# Editing an antibody Fv against a carrier domain-containing protein

Target, a carrier domain-containing protein: MPENAELRKVADFLATQPAAAEVTYDDLTRAKTREELGISSLNMILILVNYLKEHTGGTVALKPEWVSRLNDVEGILSVFREIDRESRTAASA

Starting Fv, numbered sequentially along each chain: VH: EVQLVESGGGLVQPGGSLRLSCAASGFTFSYSFMHWVRQAPGKGLEWVARILVGIGSTRYADSVKGRFTISADTSKNTAYLQMNSLRAEDTAVYYCARVPYNLENGIWAFDYWGQGTLVTVSS VL: DIQMTQSPSSLSASVGDRVTITCRASQDFPEYGQKFLAWYQQKPGKAPKLLIYWVSNLASGVPSRFSGSGSGTDFTLTISSLQPEDFATYYCQQKFNGRSTFGQGTKVEIK

The predicted pose of the binder on its target:
Amino acid sequence: MPENAELRKVADFLATQPAAAEVTYDDLTRAKTREELGISSLNMILILVNYLKEHTGGTVALKPEWVSRLNDVEGILSVFREIDRESRTAASA
Amino acid sequence: EVQLVESGGGLVQPGGSLRLSCAASGFTFSYSFMHWVRQAPGKGLEWVARILVGIGSTRYADSVKGRFTISADTSKNTAYLQMNSLRAEDTAVYYCARVPYNLENGIWAFDYWGQGTLVTVSS
Amino acid sequence: DIQMTQSPSSLSASVGDRVTITCRASQDFPEYGQKFLAWYQQKPGKAPKLLIYWVSNLASGVPSRFSGSGSGTDFTLTISSLQPEDFATYYCQQKFNGRSTFGQGTKVEIK
């Protein structure tokens, strides 16, 4: 199976985070929920804030709707995808 | 009280096989990262393998890849290390260790270790 | 894999001395906030005991005379006032991408 580039990018970012440092790409391919990855809800929010800082320079604020989507892996991926899209839009402006 | 108890060590000839067990108690085993770390006599620590118990995802040190298999049985709260094609350099005390689940600060270090079980590979 | 080299390999010190042990990674590994770097104490015939995680965080029940610091590839464990019970071997550990490596160890002997 070819490696999922989006999932690899998320895995590489998680590997830099104190609260997710043991989580690997393979773990992300197998897990359904955030809980299965050993990441608390608070820590996932902190990871997301760090992603926003890195990818938007702080120009995109955390949206409350993103928080409700962080309980499963597909939701987490969808939030990261949305941030990437918004960072490209912000950079063009 | 968190406890980890290794068993299954012993004397085995080169090329032989052995299965180690790590019986766990006092914590939620099914969400844990369980590891094996070994220490050859008079030497330092060497990480061997880990399993994310809940999903069965594994990682191995290059020195054991293809010969060792880590697994877990959640019904018995036990992790295993199946060691095949054993070599003299596999002689060591084998420890199991855990990485705690759901700590607020995400420790990701080995906060509890078993007592170790000795594996001797000698002809 | 990233190799971890500890210095010194062994040392002798008196009770009350300040002891410093260093750990160096063979290459940089990713950081955001802090890096995963842990320190363990091991006494003869015993399993290792966690002292420090995330470079500088003291594990539960560990005396405040132990501290950790460092960044990049260079990390330090310090014992501010050595006690008789601190006779042991100390190991650093890094973790990156689900793989771990340990330093070779530093033996601390009490005079």

All structures and effects on binding were computed predictions, not measurements.

## Round 1

Heavy-chain p.Phe33Tyr added a hydroxyl to a CDR-H1 ring that lay against target Glu22. With this edit, the binder was expected to bind more tightly, and the variant became the parent sequence. Tyr33 kept the Glu22 contact and hydrogen-bonded to the backbone of target Leu37, probably adding an anchor at no cost in packing.

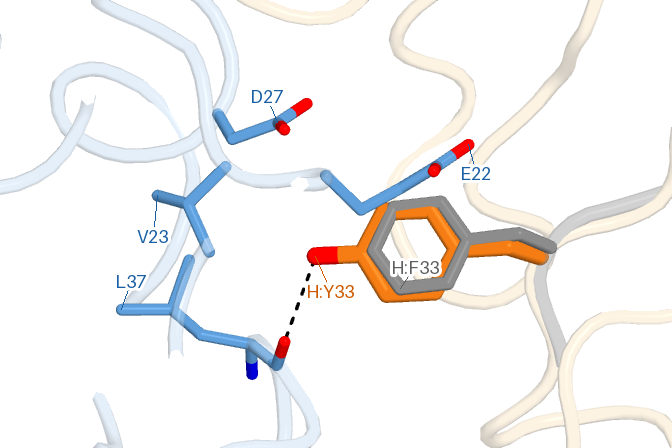
Heavy-chain p.Phe33Tyr, with the old side chain in gray, the new one in orange, and target Glu22, Val23, Asp27 and Leu37 in blue. Only one of the repeated predictions is pictured each time, with dashes for its possible hydrogen bonds; some don't hold up in repeat predictions, and the text doesn't count them.

## Round 2

Light-chain p.Tyr32Gly removed a CDR-L1 side chain that touched target Asn50 and hydrogen-bonded to Glu54. Relative to the parent sequence, the variant reduced predicted binding and was dropped. Gly32 made no lasting contact, suggesting that the tyrosine had helped hold this loop to the target.

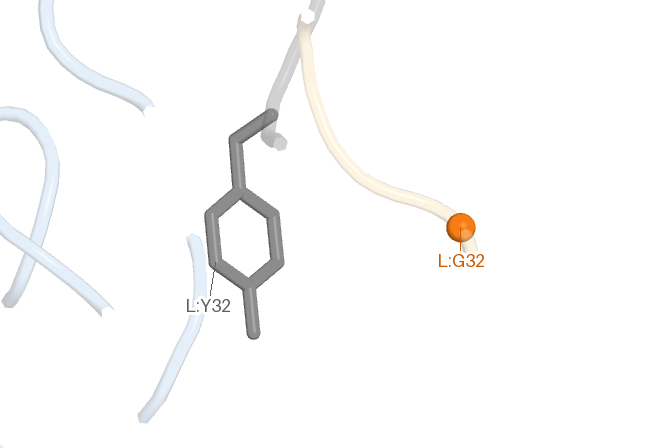
Light-chain p.Tyr32Gly, with the old binder superimposed on the new pose.

## Round 3

Heavy-chain p.Leu52Asn and p.Ile55Val changed CDR-H2, where Leu52 touched target Asp27 and Ile55 spanned target Asp27, Arg30, Ala31 and Glu36. Once both were made, the binder was predicted to grip more tightly than the parent sequence, and both were kept.

Asn52 hydrogen-bonded to Asp27 and the Glu36 backbone, while Val55 kept the isoleucine's contacts except Asp27. The target carboxylate likely preferred an amide to hydrocarbon neighbours, although neither edit was tested alone.

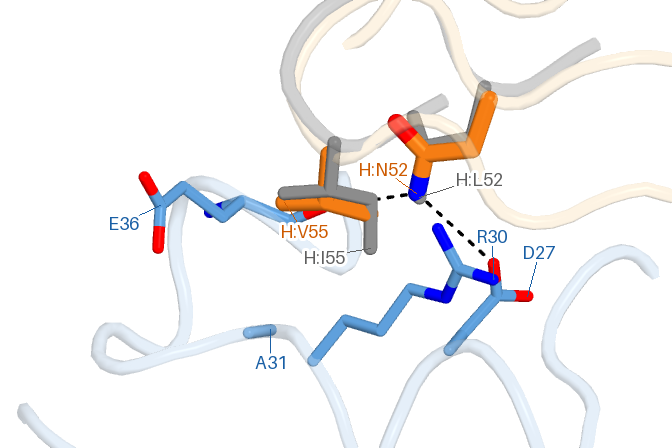
Heavy-chain p.Leu52Asn and p.Ile55Val with target Asp27, Arg30, Ala31 and Glu36.

## Round 4

Heavy-chain p.Ser57His replaced a CDR-H2 serine that sat against target Asp26 and hydrogen-bonded to Asp27. The edit greatly weakened predicted binding and was discarded. The binder could not be placed reliably, so its contacts were unknown. An imidazole may have been too bulky for the space that held the hydroxyl.

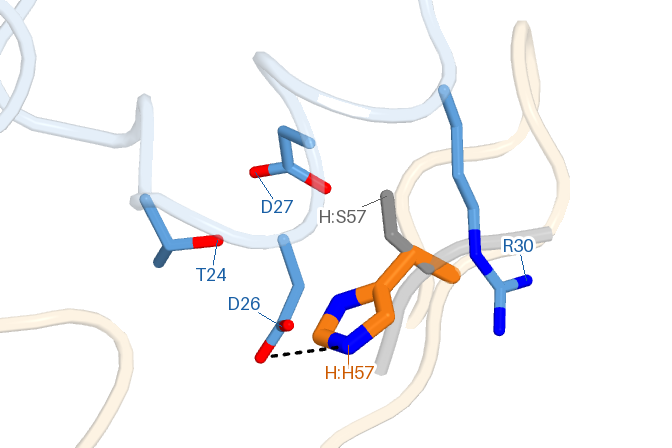
Heavy-chain p.Ser57His with target Thr24, Asp26, Asp27 and Arg30.

## Round 5

Heavy-chain p.Ser57Lys and p.Thr58Ile replaced the same serine and its neighbour, which grazed target Asp26. The pair appeared highly detrimental to predicted binding and was not kept. No dependable binding arrangement emerged. Lysine's charge complemented the target aspartates, but its length may have prevented it from standing in for serine.

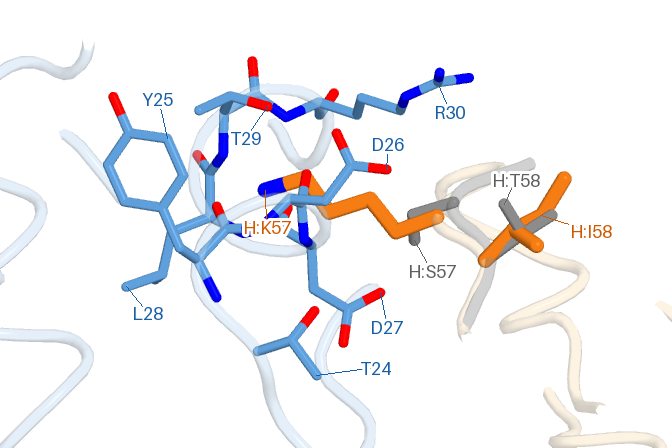
Heavy-chain p.Ser57Lys and p.Thr58Ile, laid onto the earlier design's pose, with target Thr24 through Arg30.

## Round 6

Heavy-chain p.Tyr101Asn and p.Trp108Tyr were combined with light-chain p.Tyr32Gln and p.Asn97Leu. In CDR-H3, Tyr101 and Trp108 hydrogen-bonded to the target backbone at Glu36 and Ala19, respectively. Light-chain Tyr32 bonded to target Glu54, and light-chain Asn97 paired backbones with target Ala21. The binder carrying these edits fell far short of the parent sequence in predicted binding and was dropped.

Tyr108 retained the Ala19 bond, but the other new residues only brushed the target. Their lost hydrogen bonds and packing plausibly contributed together.

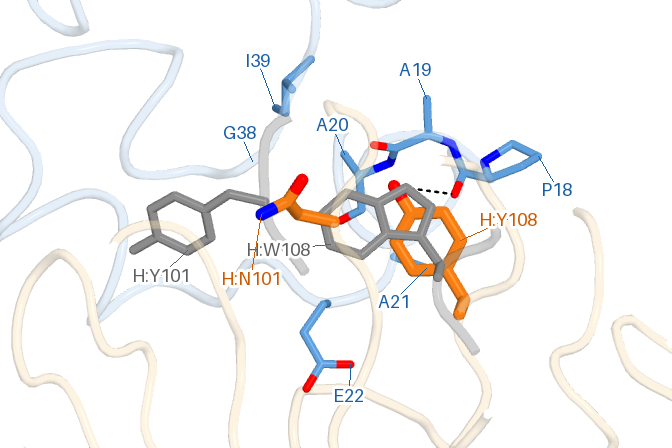
Heavy-chain p.Trp108Tyr and p.Tyr101Asn with target Pro18 through Glu22, Gly38 and Ile39.

## Round 7

Light-chain p.Lys95Ser and p.Phe96His altered CDR-L3, where Lys95 formed a salt bridge with target Glu22 and Phe96 rested on target Ala15. With these edits, the binder was expected to bind far less tightly, so the parent sequence stood. The modelled complex was too uncertain to read, though removing the positive charge beside Glu22 was a plausible cause.

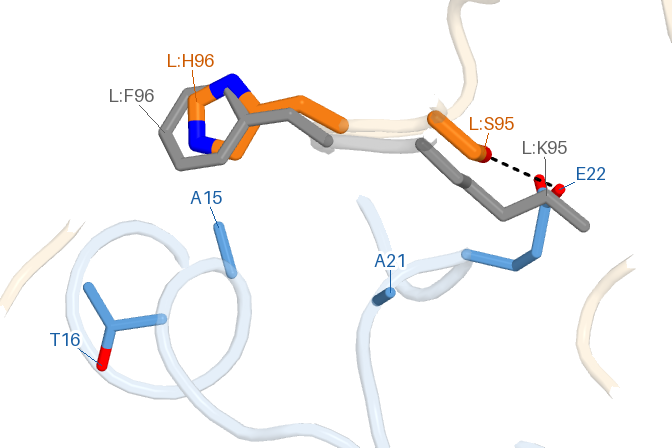
Light-chain p.Lys95Ser and p.Phe96His with target Ala15, Thr16, Ala21 and Glu22.

## Round 8

Heavy-chain p.Tyr33Phe, p.Gly56Lys, p.Ser57Gly and p.Tyr101Ile replaced residues that hydrogen-bonded, respectively, to the target's Leu37 backbone, Arg30, Asp27 and Glu36 backbone. The variant reduced predicted binding relative to the parent sequence and was set aside.

Those bonds disappeared, as did the link from heavy-chain Asn52 to Asp27, although Phe33 and Ile101 still lay against target Gly38. The thinner polar network probably explained the decline, with no single edit isolated.

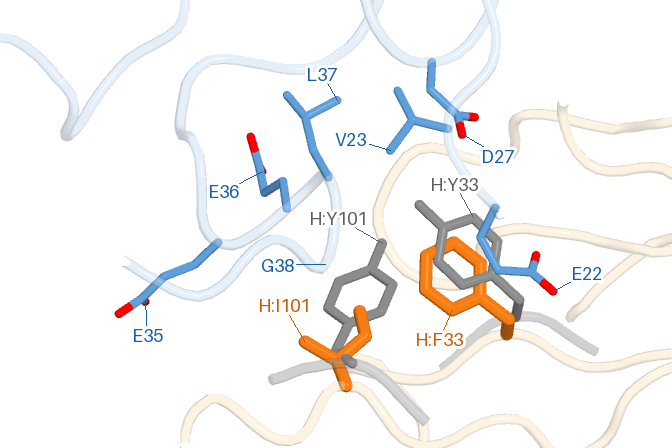
Heavy-chain p.Tyr33Phe and p.Tyr101Ile with target Glu22, Asp27 and Glu35 through Gly38.

## Round 9

Heavy-chain p.Tyr31Ile, p.Ser57Asp and p.Leu103Tyr came with light-chain p.Gly98Leu. Tyr31 and Leu103 skimmed target Glu35 and Gly38, respectively, Ser57 bonded to target Asp27, and Gly98 paired backbones with target Ala21. Once edited, the binder was predicted to grip far more loosely than the parent sequence, which was retained.

No trustworthy placement was found. Repulsion between Asp57 and the target aspartates was one possible cause among several.

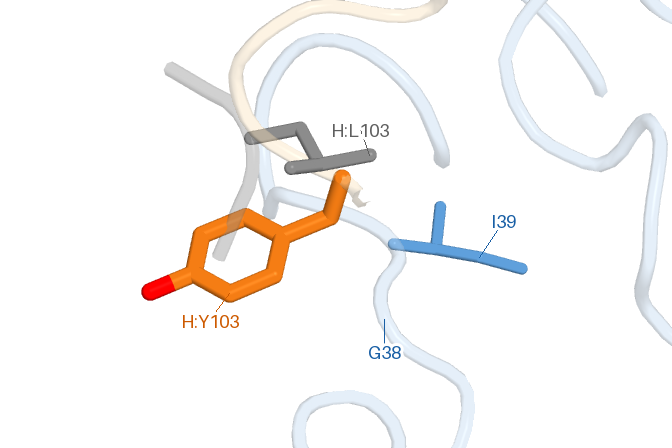
Heavy-chain p.Leu103Tyr with target Gly38 and Ile39.

## Round 10

Heavy-chain p.Asn105Gly, in CDR-H3, accompanied light-chain p.Glu31Arg, p.Gln34Tyr and p.Phe36Tyr, in CDR-L1. Asn105 and Glu31 had no stable contacts, while Gln34 grazed target Pro18 and Phe36 grazed target Ala21. The edits improved predicted binding, and all entered the parent sequence.

Arg31 lay against target Thr16 and formed a salt bridge with Glu54, and Tyr34 settled on Pro18. Gly105 and Tyr36 made only marginal contact. Better charge pairing and ring packing may both have helped.

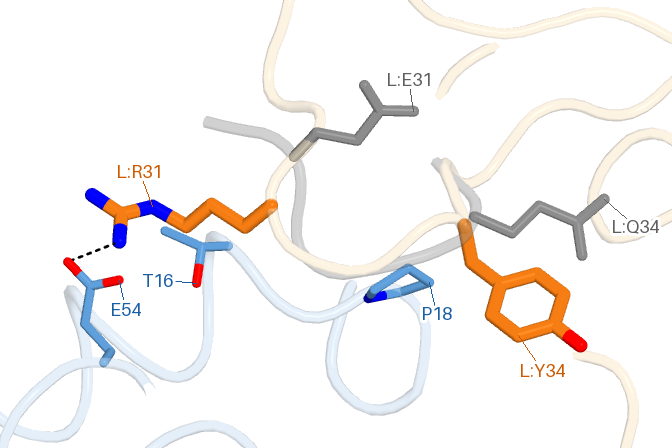
Light-chain p.Glu31Arg and p.Gln34Tyr with target Thr16, Pro18 and Glu54.

## Round 11

Heavy-chain p.Gly54Ala changed a CDR-H2 residue with no persistent contact, and heavy-chain p.Glu104Leu changed a CDR-H3 residue that brushed target Ser40. The pair appeared inconsequential for predicted binding and was not adopted. Ala54 just reached target Glu36 and Leu104 found no regular partner, suggesting that both positions were peripheral.

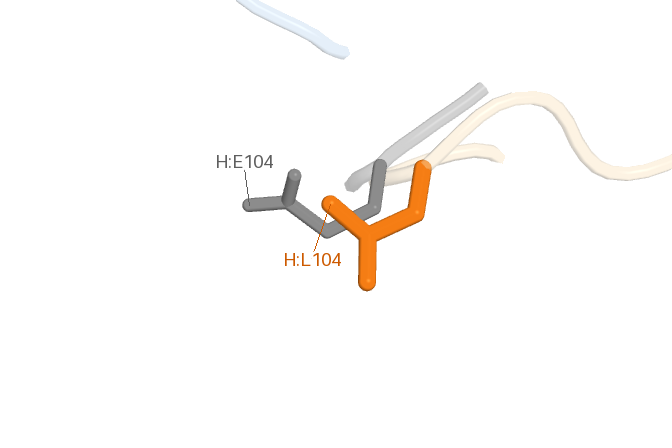
Close-up of heavy-chain p.Glu104Leu, with no target residue near enough to draw.

## Round 12

Heavy-chain p.Gly54Ala returned alongside heavy-chain p.Trp108Pro. Gly54 had no stable partner, whereas Trp108 bonded to the target Ala19 backbone and touched Ala20, Glu22 and Gly38. The binder carrying both edits outperformed the parent sequence in predicted binding and replaced it.

Pro108 rested on target Pro18, and Ala54 stayed unengaged. Heavy-chain Asn102 now met Ala19, and heavy-chain Arg50 bonded to target Thr24. Given the previous round, proline was the likelier contributor, perhaps by reshaping CDR-H3, but it was not tested alone.

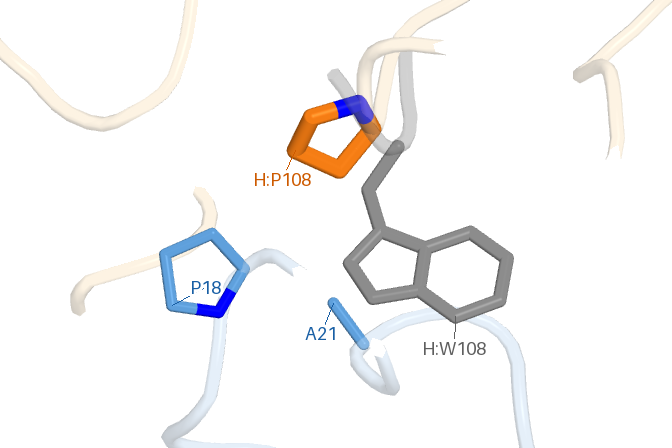
Heavy-chain p.Trp108Pro with target Pro18 and Ala21, the old binder superimposed on the new pose.

## Round 13

Light-chain p.Lys95Ser, now by itself, replaced the lysine salt-bridged to target Glu22. With this edit, the binder was expected to bind far less tightly, and lysine stayed.

Ser95 still hydrogen-bonded to Glu22, but heavy-chain His35 lost its bond to that residue, and heavy-chain Arg50 and Asn52 lost theirs to target Thr24 and Glu36. A neutral hydroxyl apparently could not replace the charge that supported this network.

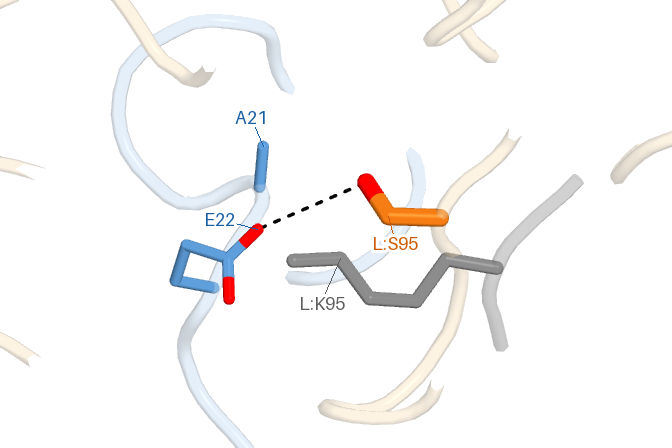
Light-chain p.Lys95Ser with target Ala21 and Glu22.

## Round 14

Heavy-chain p.Glu104Leu and p.Pro108Asn replaced an unengaged glutamate and the proline on target Pro18. Relative to the parent sequence, the variant sharply reduced predicted binding and was dropped.

Asn108 bonded to the Pro18 backbone, but heavy-chain Asn102 lost contact with target Ala19 and its bond to the Ser40 backbone. Since p.Glu104Leu had belonged to a neutral pair, losing proline's constraint on the loop seemed the likelier cause.

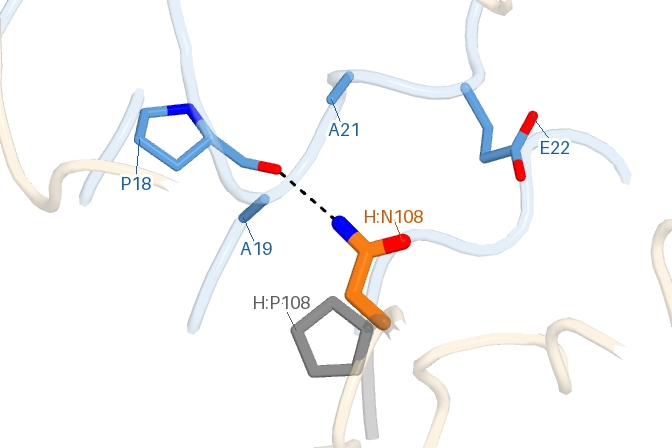
Heavy-chain p.Pro108Asn with target Pro18, Ala19, Ala21 and Glu22, the old binder superimposed on the new pose.

## Round 15

Heavy-chain p.Val55Asp and p.Gly56Glu joined light-chain p.Phe29Thr and p.Tyr32Arg. Val55 touched target Arg30, Ala31 and Glu36, Gly56 skimmed Arg30, and Phe29 had no lasting contact. Tyr32 lay among target Phe13, Thr16, Glu54 and His55. Once these edits were made, the modelled grip was far looser than that of the parent sequence, and none was kept.

Asp55 formed a salt bridge with Arg30 but sat near the like-charged target Asp27, which lost its bond to heavy-chain Asn52. Arg32 only grazed Thr16. Repulsion and lost aromatic packing probably both contributed.

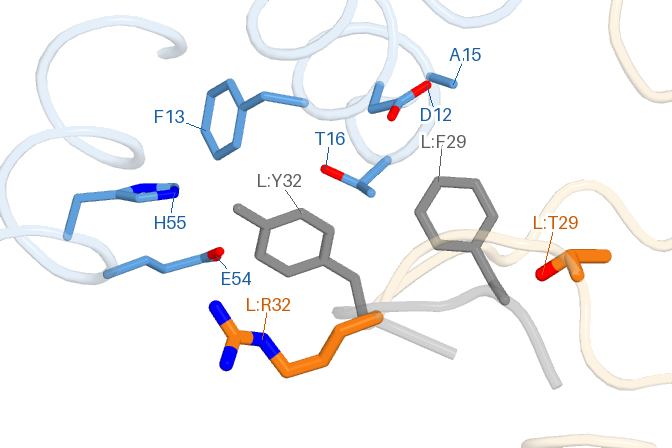
Light-chain p.Tyr32Arg and p.Phe29Thr with target Asp12, Phe13, Thr16, Glu54 and His55.

## Round 16

Heavy-chain p.Tyr101Trp enlarged a CDR-H3 residue that touched target Gly38 and hydrogen-bonded to the Glu36 backbone. The edit weakened predicted binding and was rejected. Trp101 spread over target Glu35, Glu36 and Gly38 but lacked the bond, as asparagine and isoleucine had. Broader packing apparently did not compensate.

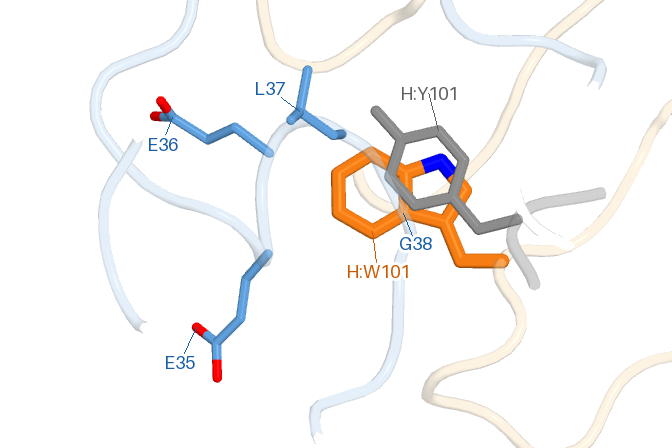
Heavy-chain p.Tyr101Trp with target Glu35 through Gly38.

## Round 17

Heavy-chain p.Pro108Asn and light-chain p.Tyr32Gly removed the proline on target Pro18 and the tyrosine bonded to target His55. Together they appeared highly detrimental to predicted binding, leaving the parent sequence unchanged.

Asn108 again bonded to the Pro18 backbone while heavy-chain Asn102 lost its bonds to target Ser40, and Gly32 fell out of contact. Both CDR-H3 and CDR-L1 had probably loosened.

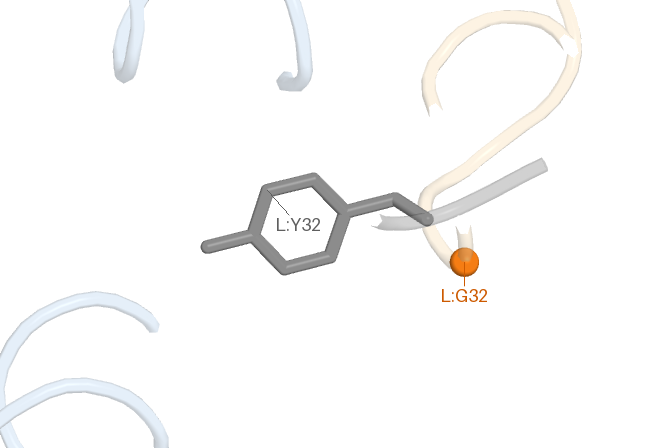
Light-chain p.Tyr32Gly, with the old binder overlaid on the new pose.

## Round 18

Heavy-chain p.Pro108Ile and light-chain p.Asn97Leu replaced the proline on target Pro18 and an asparagine bonded to the target Tyr25 backbone. The binder carrying them greatly underperformed the parent sequence in predicted binding and was discarded.

Ile108 only brushed the target, Leu97 traded its bond for contact with target Asp12, and heavy-chain Asn102 lost its bonds to target Ser40 and Asn43. An altered CDR-H3 shape, the missing amide or both could have been responsible.

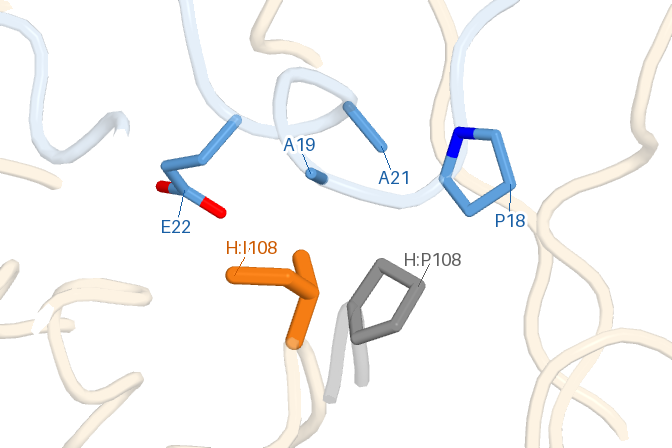
Heavy-chain p.Pro108Ile with target Pro18, Ala19, Ala21 and Glu22.

## The resulting design

The best design arose in round 12 and also carried the edits of rounds 1, 3 and 10. It was predicted to bind far better than the starting Fv, with a confidently modelled interface.

Final sequence: VH: EVQLVESGGGLVQPGGSLRLSCAASGFTFSYSYMHWVRQAPGKGLEWVARINVAVGSTRYADSVKGRFTISADTSKNTAYLQMNSLRAEDTAVYYCARVPYNLEGGIPAFDYWGQGTLVTVSS VL: DIQMTQSPSSLSASVGDRVTITCRASQDFPRYGYKYLAWYQQKPGKAPKLLIYWVSNLASGVPSRFSGSGSGTDFTLTISSLQPEDFATYYCQQKFNGRSTFGQGTKVEIK

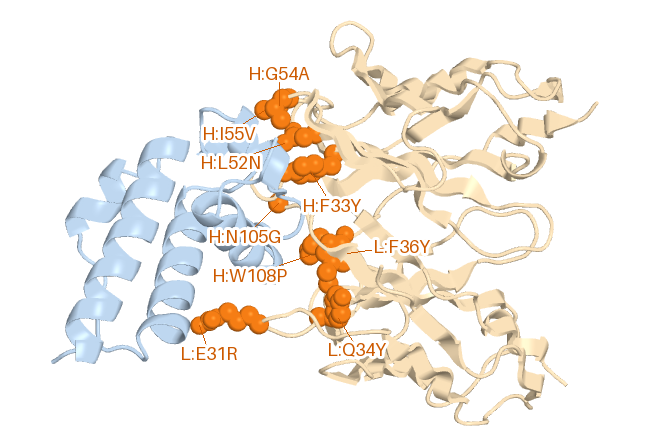
The whole final complex, with the target in pale blue, the binder in pale orange and side chains changed from the start as orange spheres.

## What the target wanted from a binder

The predictions favored positive charges and hydrogen-bond donors around target Glu22 and Asp27. Light-chain Lys95 and heavy-chain His35 served Glu22, while heavy-chain Arg50 and the compact, polar Asn52 and Ser57 served Asp27, with a small hydrophobic Val55 alongside.

They also favored tyrosines at heavy-chain 33 and 101 to bond to the target backbone at Leu37 and Glu36, and at light-chain 32 to cover the target patch of Phe13, Thr16, Glu54 and His55. Proline was preferred at heavy-chain 108, probably because it positioned heavy-chain Asn102 against target Ala19, Ser40 and Asn43.

The clearest changes to avoid, each tested alone, were serine at light-chain 95, glycine at light-chain 32, histidine at heavy-chain 57 and tryptophan at heavy-chain 101. Combined edits also argued against acidic side chains near target Asp27 and against replacing heavy-chain Pro108.